# Editing a nanobody against a Nocardia response regulator

A histidine sat on a strand of the target, a response regulator from Nocardia, offering a ring that could either make hydrogen bonds or lie against another side chain. Nearby ran a strand with backbone groups available for pairing, flanked by helices and loops.

Target sequence: MELQNFDADRSASHHILLVESNEAERRSLTERLVRHGYSVTAVDTAGSALECYHNADLVLLDVDLSDLDGIEVCRAIRDTSAVPIIIVTARDSVLDRVLGLRSGADDYITKPYGARELIARIQAVLRRFVPEECLAPTPVPATSIRHGPLSVDADARRVELAGDLVKTTRKEFDLLYLLASNPGKVIERSTITEEIWDGTLSSRTVDTHINSLRKKLGASEWIVTVRGIGFRFIGHRYDAQHA

Starting nanobody: QVQLQESGGGLVQAGGSLRLSCAASGRTFSNLAMGWYRQAPGKEREFVATINFNGYTLYADSVKGRFTISRDNAKNTVYLQMNSLKPEDTAVYYCAAASYVYVSGGLVREGYVDYWGQGTQVTVSS

Here is the predicted structure of the unmutated complex.
Amino acid sequence: MELQNFDADRSASHHILLVESNEAERRSLTERLVRHGYSVTAVDTAGSALECYHNADLVLLDVDLSDLDGIEVCRAIRDTSAVPIIIVTARDSVLDRVLGLRSGADDYITKPYGARELIARIQAVLRRFVPEECLAPTPVPATSIRHGPLSVDADARRVELAGDLVKTTRKEFDLLYLLASNPGKVIERSTITEEIWDGTLSSRTVDTHINSLRKKLGASEWIVTVRGIGFRFIGHRYDAQHA
Amino acid sequence: QVQLQESGGGLVQAGGSLRLSCAASGRTFSNLAMGWYRQAPGKEREFVATINFNGYTLYADSVKGRFTISRDNAKNTVYLQMNSLKPEDTAVYYCAAASYVYVSGGLVREGYVDYWGQGTQVTVSS
């Protein structure tokens, strides 16, 4: 089956590719999606998913498939596409969730799930998608920042790594938020001191907080020292995407 | 419910063109995937083309490049433009409507069609 260019008078609704091998669950979820205004193509194998994802605005993927592990499907799709992927599956261990997110999924939902929760998560993922034809993103301070498994929420002042709470002091949070808001940019020590401590701080205090953040994030690669200048947040990506 | 009425069938010479229309009546045309299936004498009904309500299309390999499906949601109508017709395209063509498209084994499956038209005959003479 070959995909064709569709008519230019496309409606505003989004197209969802549902990948689910269980017939009863596939019917139930498809009917729910259609009731909420989505168009749906449903498939029951990894092979069909890999043939159909090119025109989807979002992929809902159960990883328990008969022909390939759906983690491999997620990885294969991500190799060629930025299409949003939500894993929806009965696999609920912490390890399964981490592997799913590392394979390139944008969210992971375990069964059983609330119907309202699923729809809300689909809407949230679709709101975050920005087509690449727009200009390169200008960094805009957001109340919540996500870099792979790392989430930094300014309103709640919460830091989560792979879903687990990371306890930070007030200054550690402010420092992490400043750096994560400017990924790839070198932030000078003087800027950090001005923004976080109103310019009244010794240089050792900045380094002490950086070292504390590195320990709490469990890896030094998140924040790189630029010798003699300051620090850079790298926005560490899933290593599984490079395996 | 939804009623589907096909029109535009008839006799045409090989290499010619024909345009089928399917008018839908009922409450929910804009929420349906619409499609065309065909059945030649003595053969099983087979998928031809489908179009989701957001405009996404799928075609059977045997008609790609020759047939084009389109829809006009304001008129509740789906069209099948058939060009470069061959004698093997001779069949009764059925309009179909479904809540979604299901693909299994590389084929769009008719078992999930919710509504069928009565069919219109297309005959392609050699």

All structures and effects on binding were computed, not measured. Numbering runs sequentially along each chain rather than following an antibody scheme.

At the start, the nanobody's CDR3 lay along the target strand, with V101 making backbone hydrogen bonds to target V40 and A42, and V103 to A42. In CDR2, N52 hydrogen-bonded to the histidine, target H15. Each mutant carried edits to the parent sequence, meaning the best nanobody so far.

## 1. N52F and V101Y

This pair was predicted to be deleterious. F52 traded the hydrogen bond to target H15 for packing against H15 and N55, while Y101 kept its backbone bonds. The nanobody shifted, and its F53 left target S39. The larger rings may have been hard to accommodate.

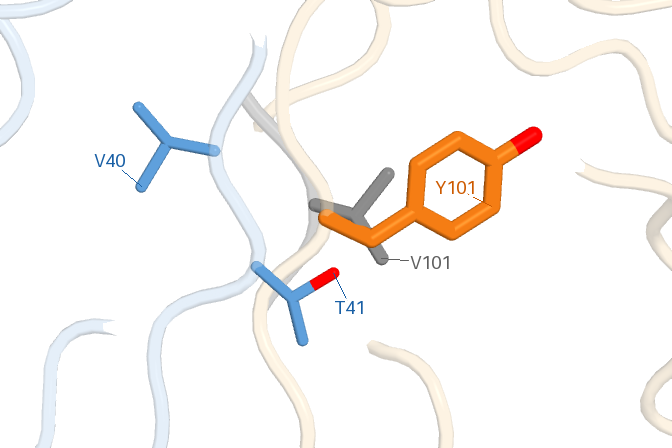
V101Y beside target V40 and T41, with the old side chain in gray, the new one in orange and target residues in blue. In every panel, a dashed line is a polar contact in that particular model; the text follows the consensus of the predictions, so the two can differ.

## 2. S104D and L107F

With these CDR3 edits, the modelled interface deteriorated sharply. S104 had hydrogen-bonded to target D44, whereas L107 had no consistent partner. The mutant could not be placed reliably. Repulsion between the new aspartate and target D44 was a plausible cause, though neither edit was tested alone.

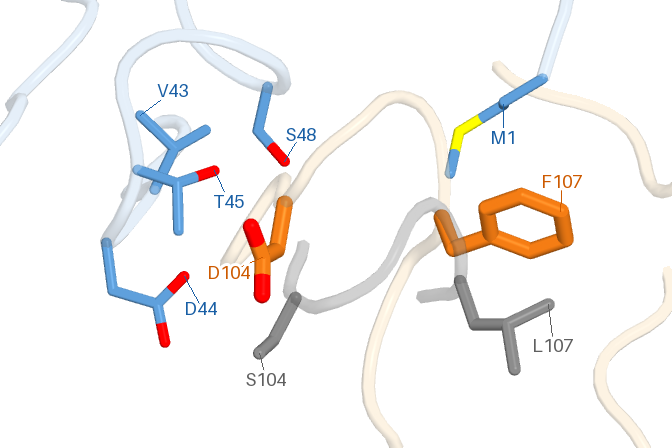
S104D and L107F overlaid on the parent's pose, near target V43, D44, T45 and S48.

## 3. T57A and G106S

The prediction for these edits was deleterious. A57 in CDR2 grazed target N55, while S106 in CDR3 lost glycine's faint contact with target S48. Nanobody N54 and G105 gained hydrogen bonds to target S13 and S48, respectively, so the contacts did not explain the decline.

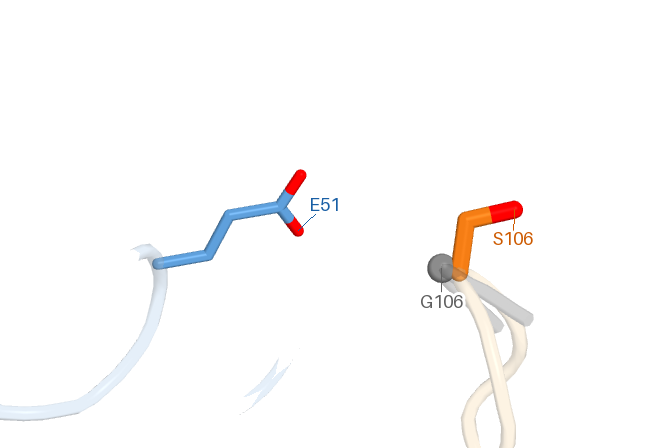
G106S near target E51.

## 4. F53W and L58I

These CDR2 edits were predicted to be neutral, and the starting design remained the parent sequence. Tryptophan rested against target S39 much as phenylalanine had, and I58 only brushed target T41. Nanobody N52 gained a hydrogen bond to S39, without evident net benefit.

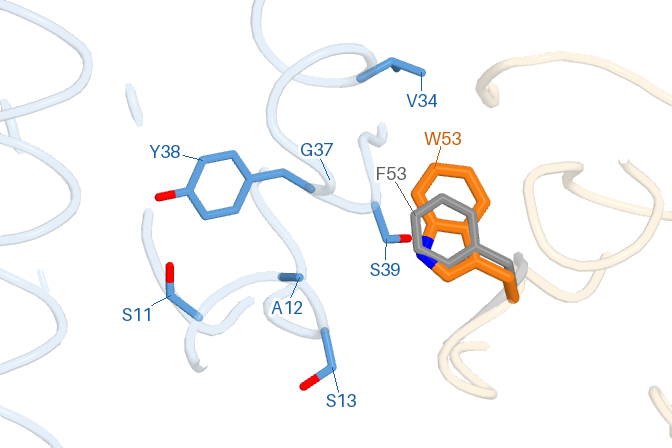
F53W among target A12, S13, Y38 and S39.

## 5. Y102F and Y112H

The modelled interface improved with this CDR3 pair, and both edits were carried forward. Y102 had both hydrogen-bonded to and packed against target R26 and D44. Without the hydroxyl, F102 lost those bonds but still lay against R26, A42 and D44, adding target V43 as the pose shifted. H112 retained little of tyrosine's contact with target R27. The ring at 102 therefore seemed more important than its hydroxyl, although either edit could have supplied the gain.

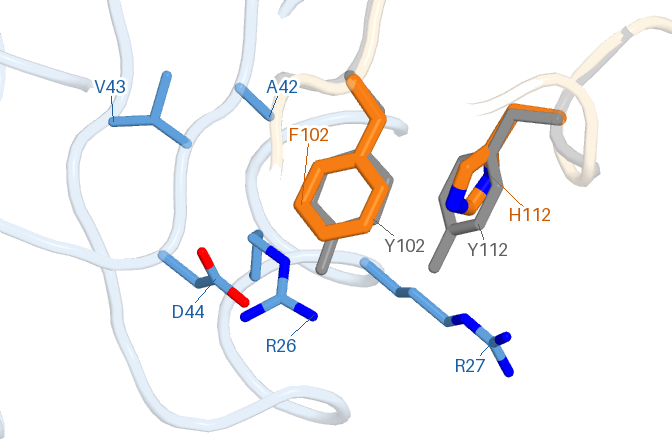
Y102F and Y112H near target R26, R27, V43 and D44, with the old nanobody overlaid on the new pose.

## 6. Y100N and G106K

Together, these edits were predicted to be strongly deleterious. Y100 had covered target T30 and V40, bridging helix and strand, and G106 had skimmed target S48 and E51. No dependable pose emerged. Asparagine may have been too small and polar to replace the ring, or lysine may have disturbed a loop shape that glycine allowed.

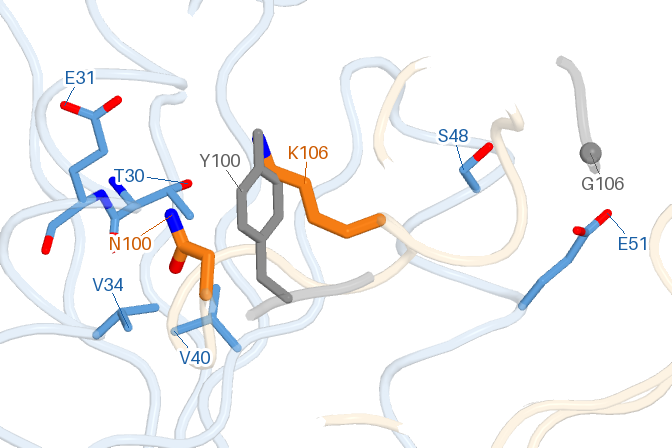
Y100N and G106K overlaid on the parent's pose, near target T30, V40, S48 and E51.

## 7. V103T and S104Y

A large deterioration of the modelled interface followed these edits. In the parent sequence, V103 paired with the backbone of target A42 and nestled against V43 and C52, while S104 bonded to target D44. The mutant's placement was uncertain. Threonine's hydroxyl may have suited that nonpolar patch poorly, and tyrosine was probably too long to reproduce serine's bond.

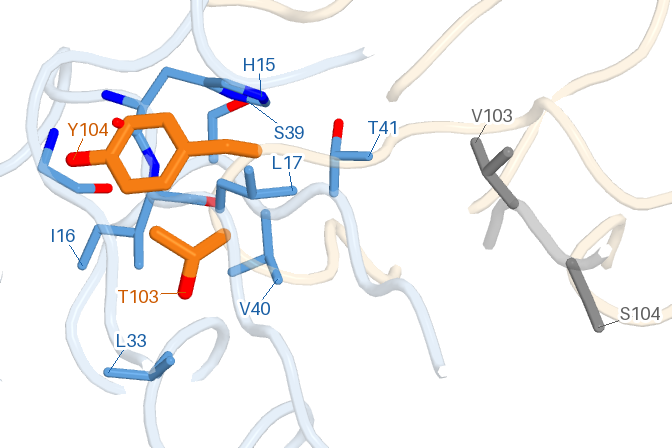
V103T and S104Y overlaid on the parent's pose, with target residues including H15, S39, V40 and T41.

## 8. A33F

This single CDR1 edit was predicted to be beneficial and joined the parent sequence. Alanine had made no lasting contact, but phenylalanine reached target H15 and V40, apparently filling unused space with a broad nonpolar face.

As the nanobody resettled, its N31 gained hydrogen bonds to the backbone of target V34 and Y38, and its S99 met V34. In exchange, nanobody F53 lost target S39, and V103 lost target V43. The benefit may thus have come from both the ring and the new pose.

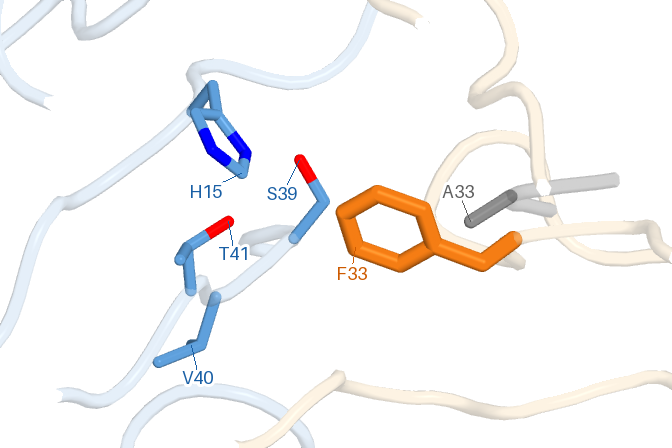
A33F beside target H15, S39, V40 and T41.

## 9. F102R

Arginine at 102 was predicted to be highly deleterious. It replaced the ring that had lain against target R26, A42, V43 and D44, and the model found no convincing arrangement. Although D44 offered an opposite charge, lost packing and repulsion from R26 may have outweighed it.

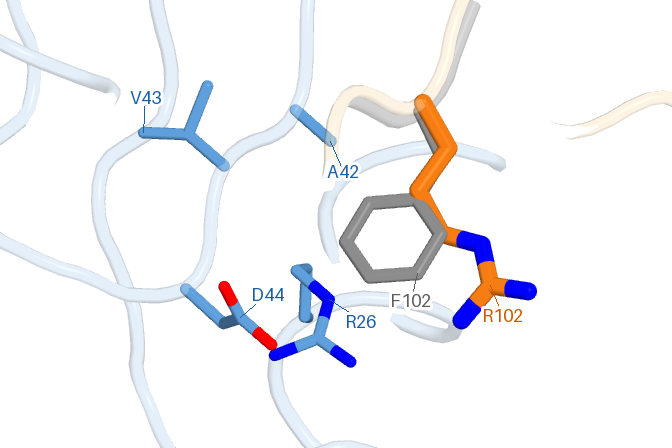
F102R with target R26, A42, V43 and D44.

## 10. F53T and Y56G

The modelled interface deteriorated when both CDR2 rings were removed. Position 53 exchanged contact with target A12 for packing and a hydrogen bond at S39. Y56 had leaned on target H15 and N55, but glycine scarcely reached N55. The pose moved, and despite some new packing elsewhere, nanobody N31 and N54 lost their bonds to the target backbone.

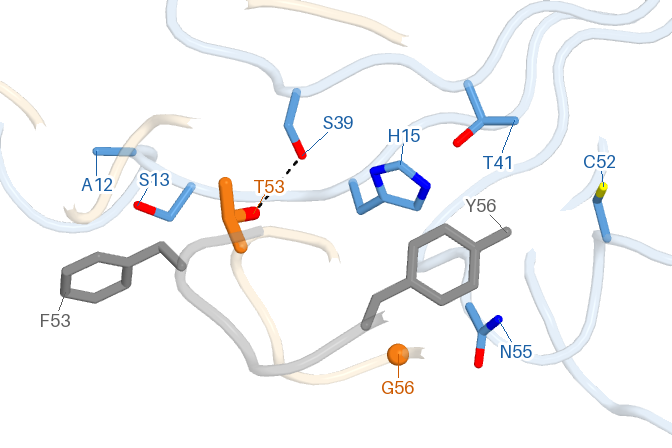
F53T and Y56G near target A12, H15, S39 and N55.

## 11. Y56Q

On its own, Y56Q was predicted to be deleterious. Glutamine stayed against target N55 and bonded to its backbone, but no longer covered H15. Nanobody N31 again lost its bonds to target V34 and Y38, suggesting that the tyrosine ring also helped keep CDR1 seated.

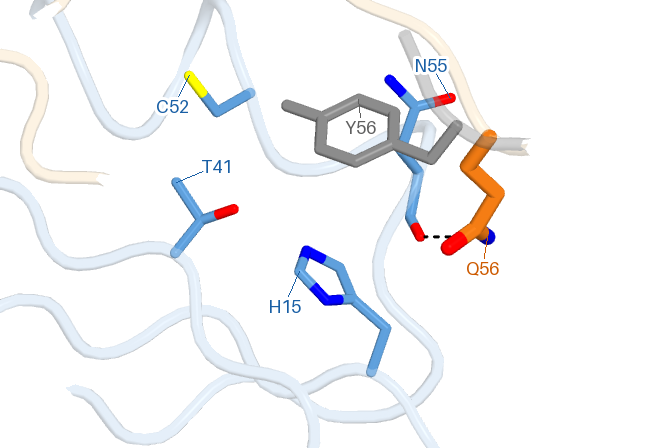
Y56Q beside target H15, T41, C52 and N55.

## 12. F33Q and Y56N

With amides at both positions, the modelled interface deteriorated severely. Q33 bonded to the backbone of target V40 but gave up the packing on H15 and V40. N56 kept target N55 and lost H15, while nanobody N31 lost its bond to target Y38. The new hydrogen bond apparently could not make up for uncovering the histidine.

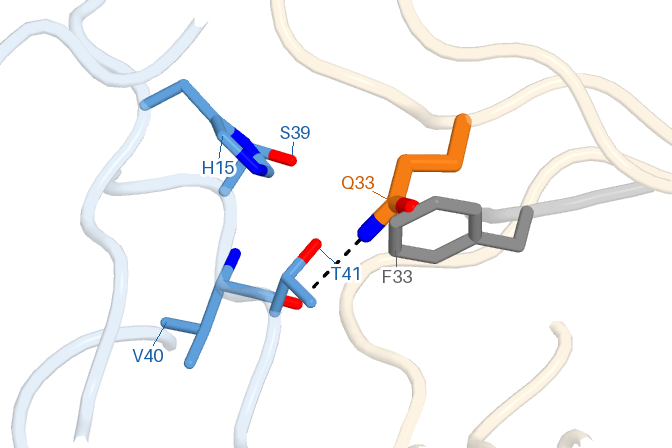
F33Q beside target H15, S39, V40 and T41.

## 13. N31Y and Y100E

This combination was strongly deleterious in the prediction. N31 had fitted against target G37, Y38 and S39 while bonding to the backbone of V34 and Y38; the bulkier tyrosine merely grazed S13 and S39. E100 still contacted target T30 and V40, but placed a charge on a largely nonpolar patch. Either change could have been costly.

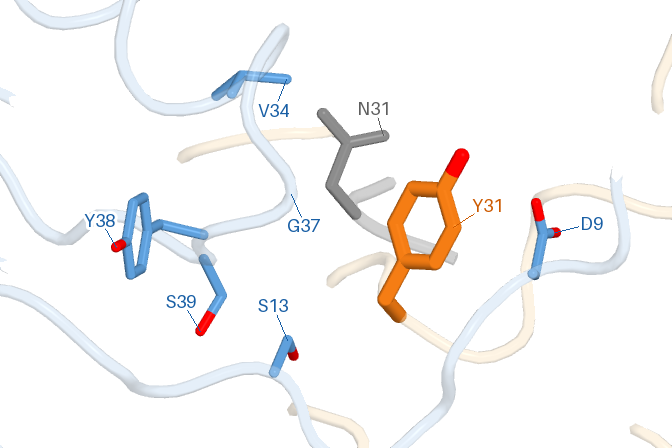
N31Y among target S13, V34, G37, Y38 and S39.

## 14. S99Y and V103I

These CDR3 edits improved the modelled interface, and both were kept. Y99 lay against target V34 as serine had, and I103 preserved the backbone bond to target A42. Nanobody V101 lost its packing on target T41. Larger side chains may have buried more surface, but the contacts offered no clear explanation.

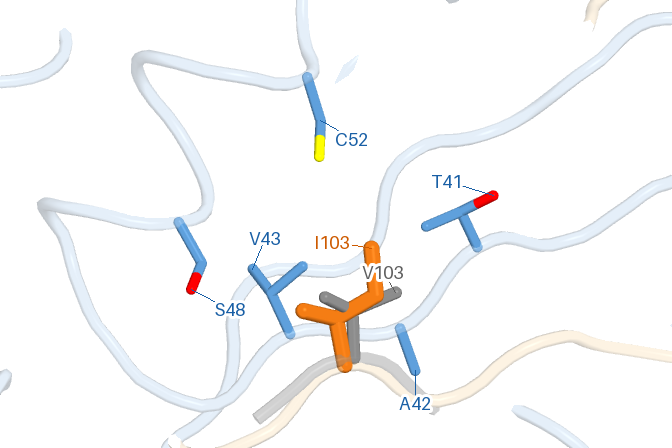
V103I near target T41, A42, V43, S48 and C52.

## The resulting design

The best design combined A33F, S99Y, Y102F, V103I and Y112H. Its interface was modelled with confidence and predicted to be far better than the starting one.

Final nanobody: QVQLQESGGGLVQAGGSLRLSCAASGRTFSNLFMGWYRQAPGKEREFVATINFNGYTLYADSVKGRFTISRDNAKNTVYLQMNSLKPEDTAVYYCAAAYYVFISGGLVREGHVDYWGQGTQVTVSS

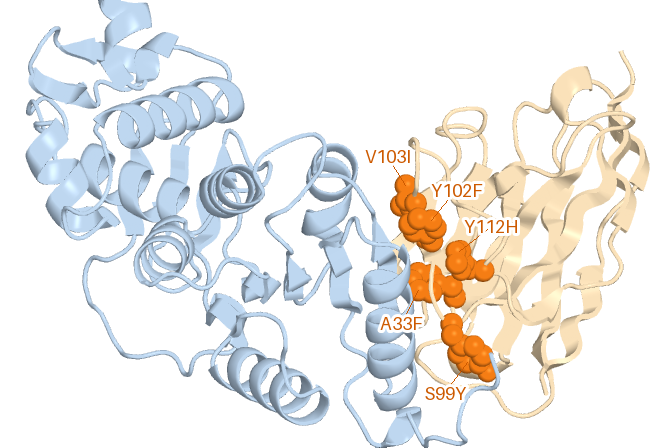
The final complex, with the target in pale blue, the nanobody in pale orange and side chains that differ from the start as orange spheres.

## What this target wants from a binder

The predictions favored a CDR3 paired with target V40 and A42 through the backbone of positions 101 and 103, with valine at 101 and valine or isoleucine at 103. Around that pairing, the best design placed rings at 99 and 100 over target V34, T30 and V40, phenylalanine at 102 beside target R26, and a small hydrogen-bonding serine at 104 facing target D44.

Target H15 was best served by aromatic side chains at nanobody 33 and 56, with a compact asparagine at 31 bonding to the nearby target backbone. Single edits supported the rings at 33, 56 and 102; the other preferences rested on paired edits and were less certain.

The predictions argued against replacing the rings at 33, 56, 100 or 102 with amides or charged side chains, even where a new hydrogen bond formed. More tentatively, they disfavored bulk at 31, polarity at 103, and an acidic or large residue at 104.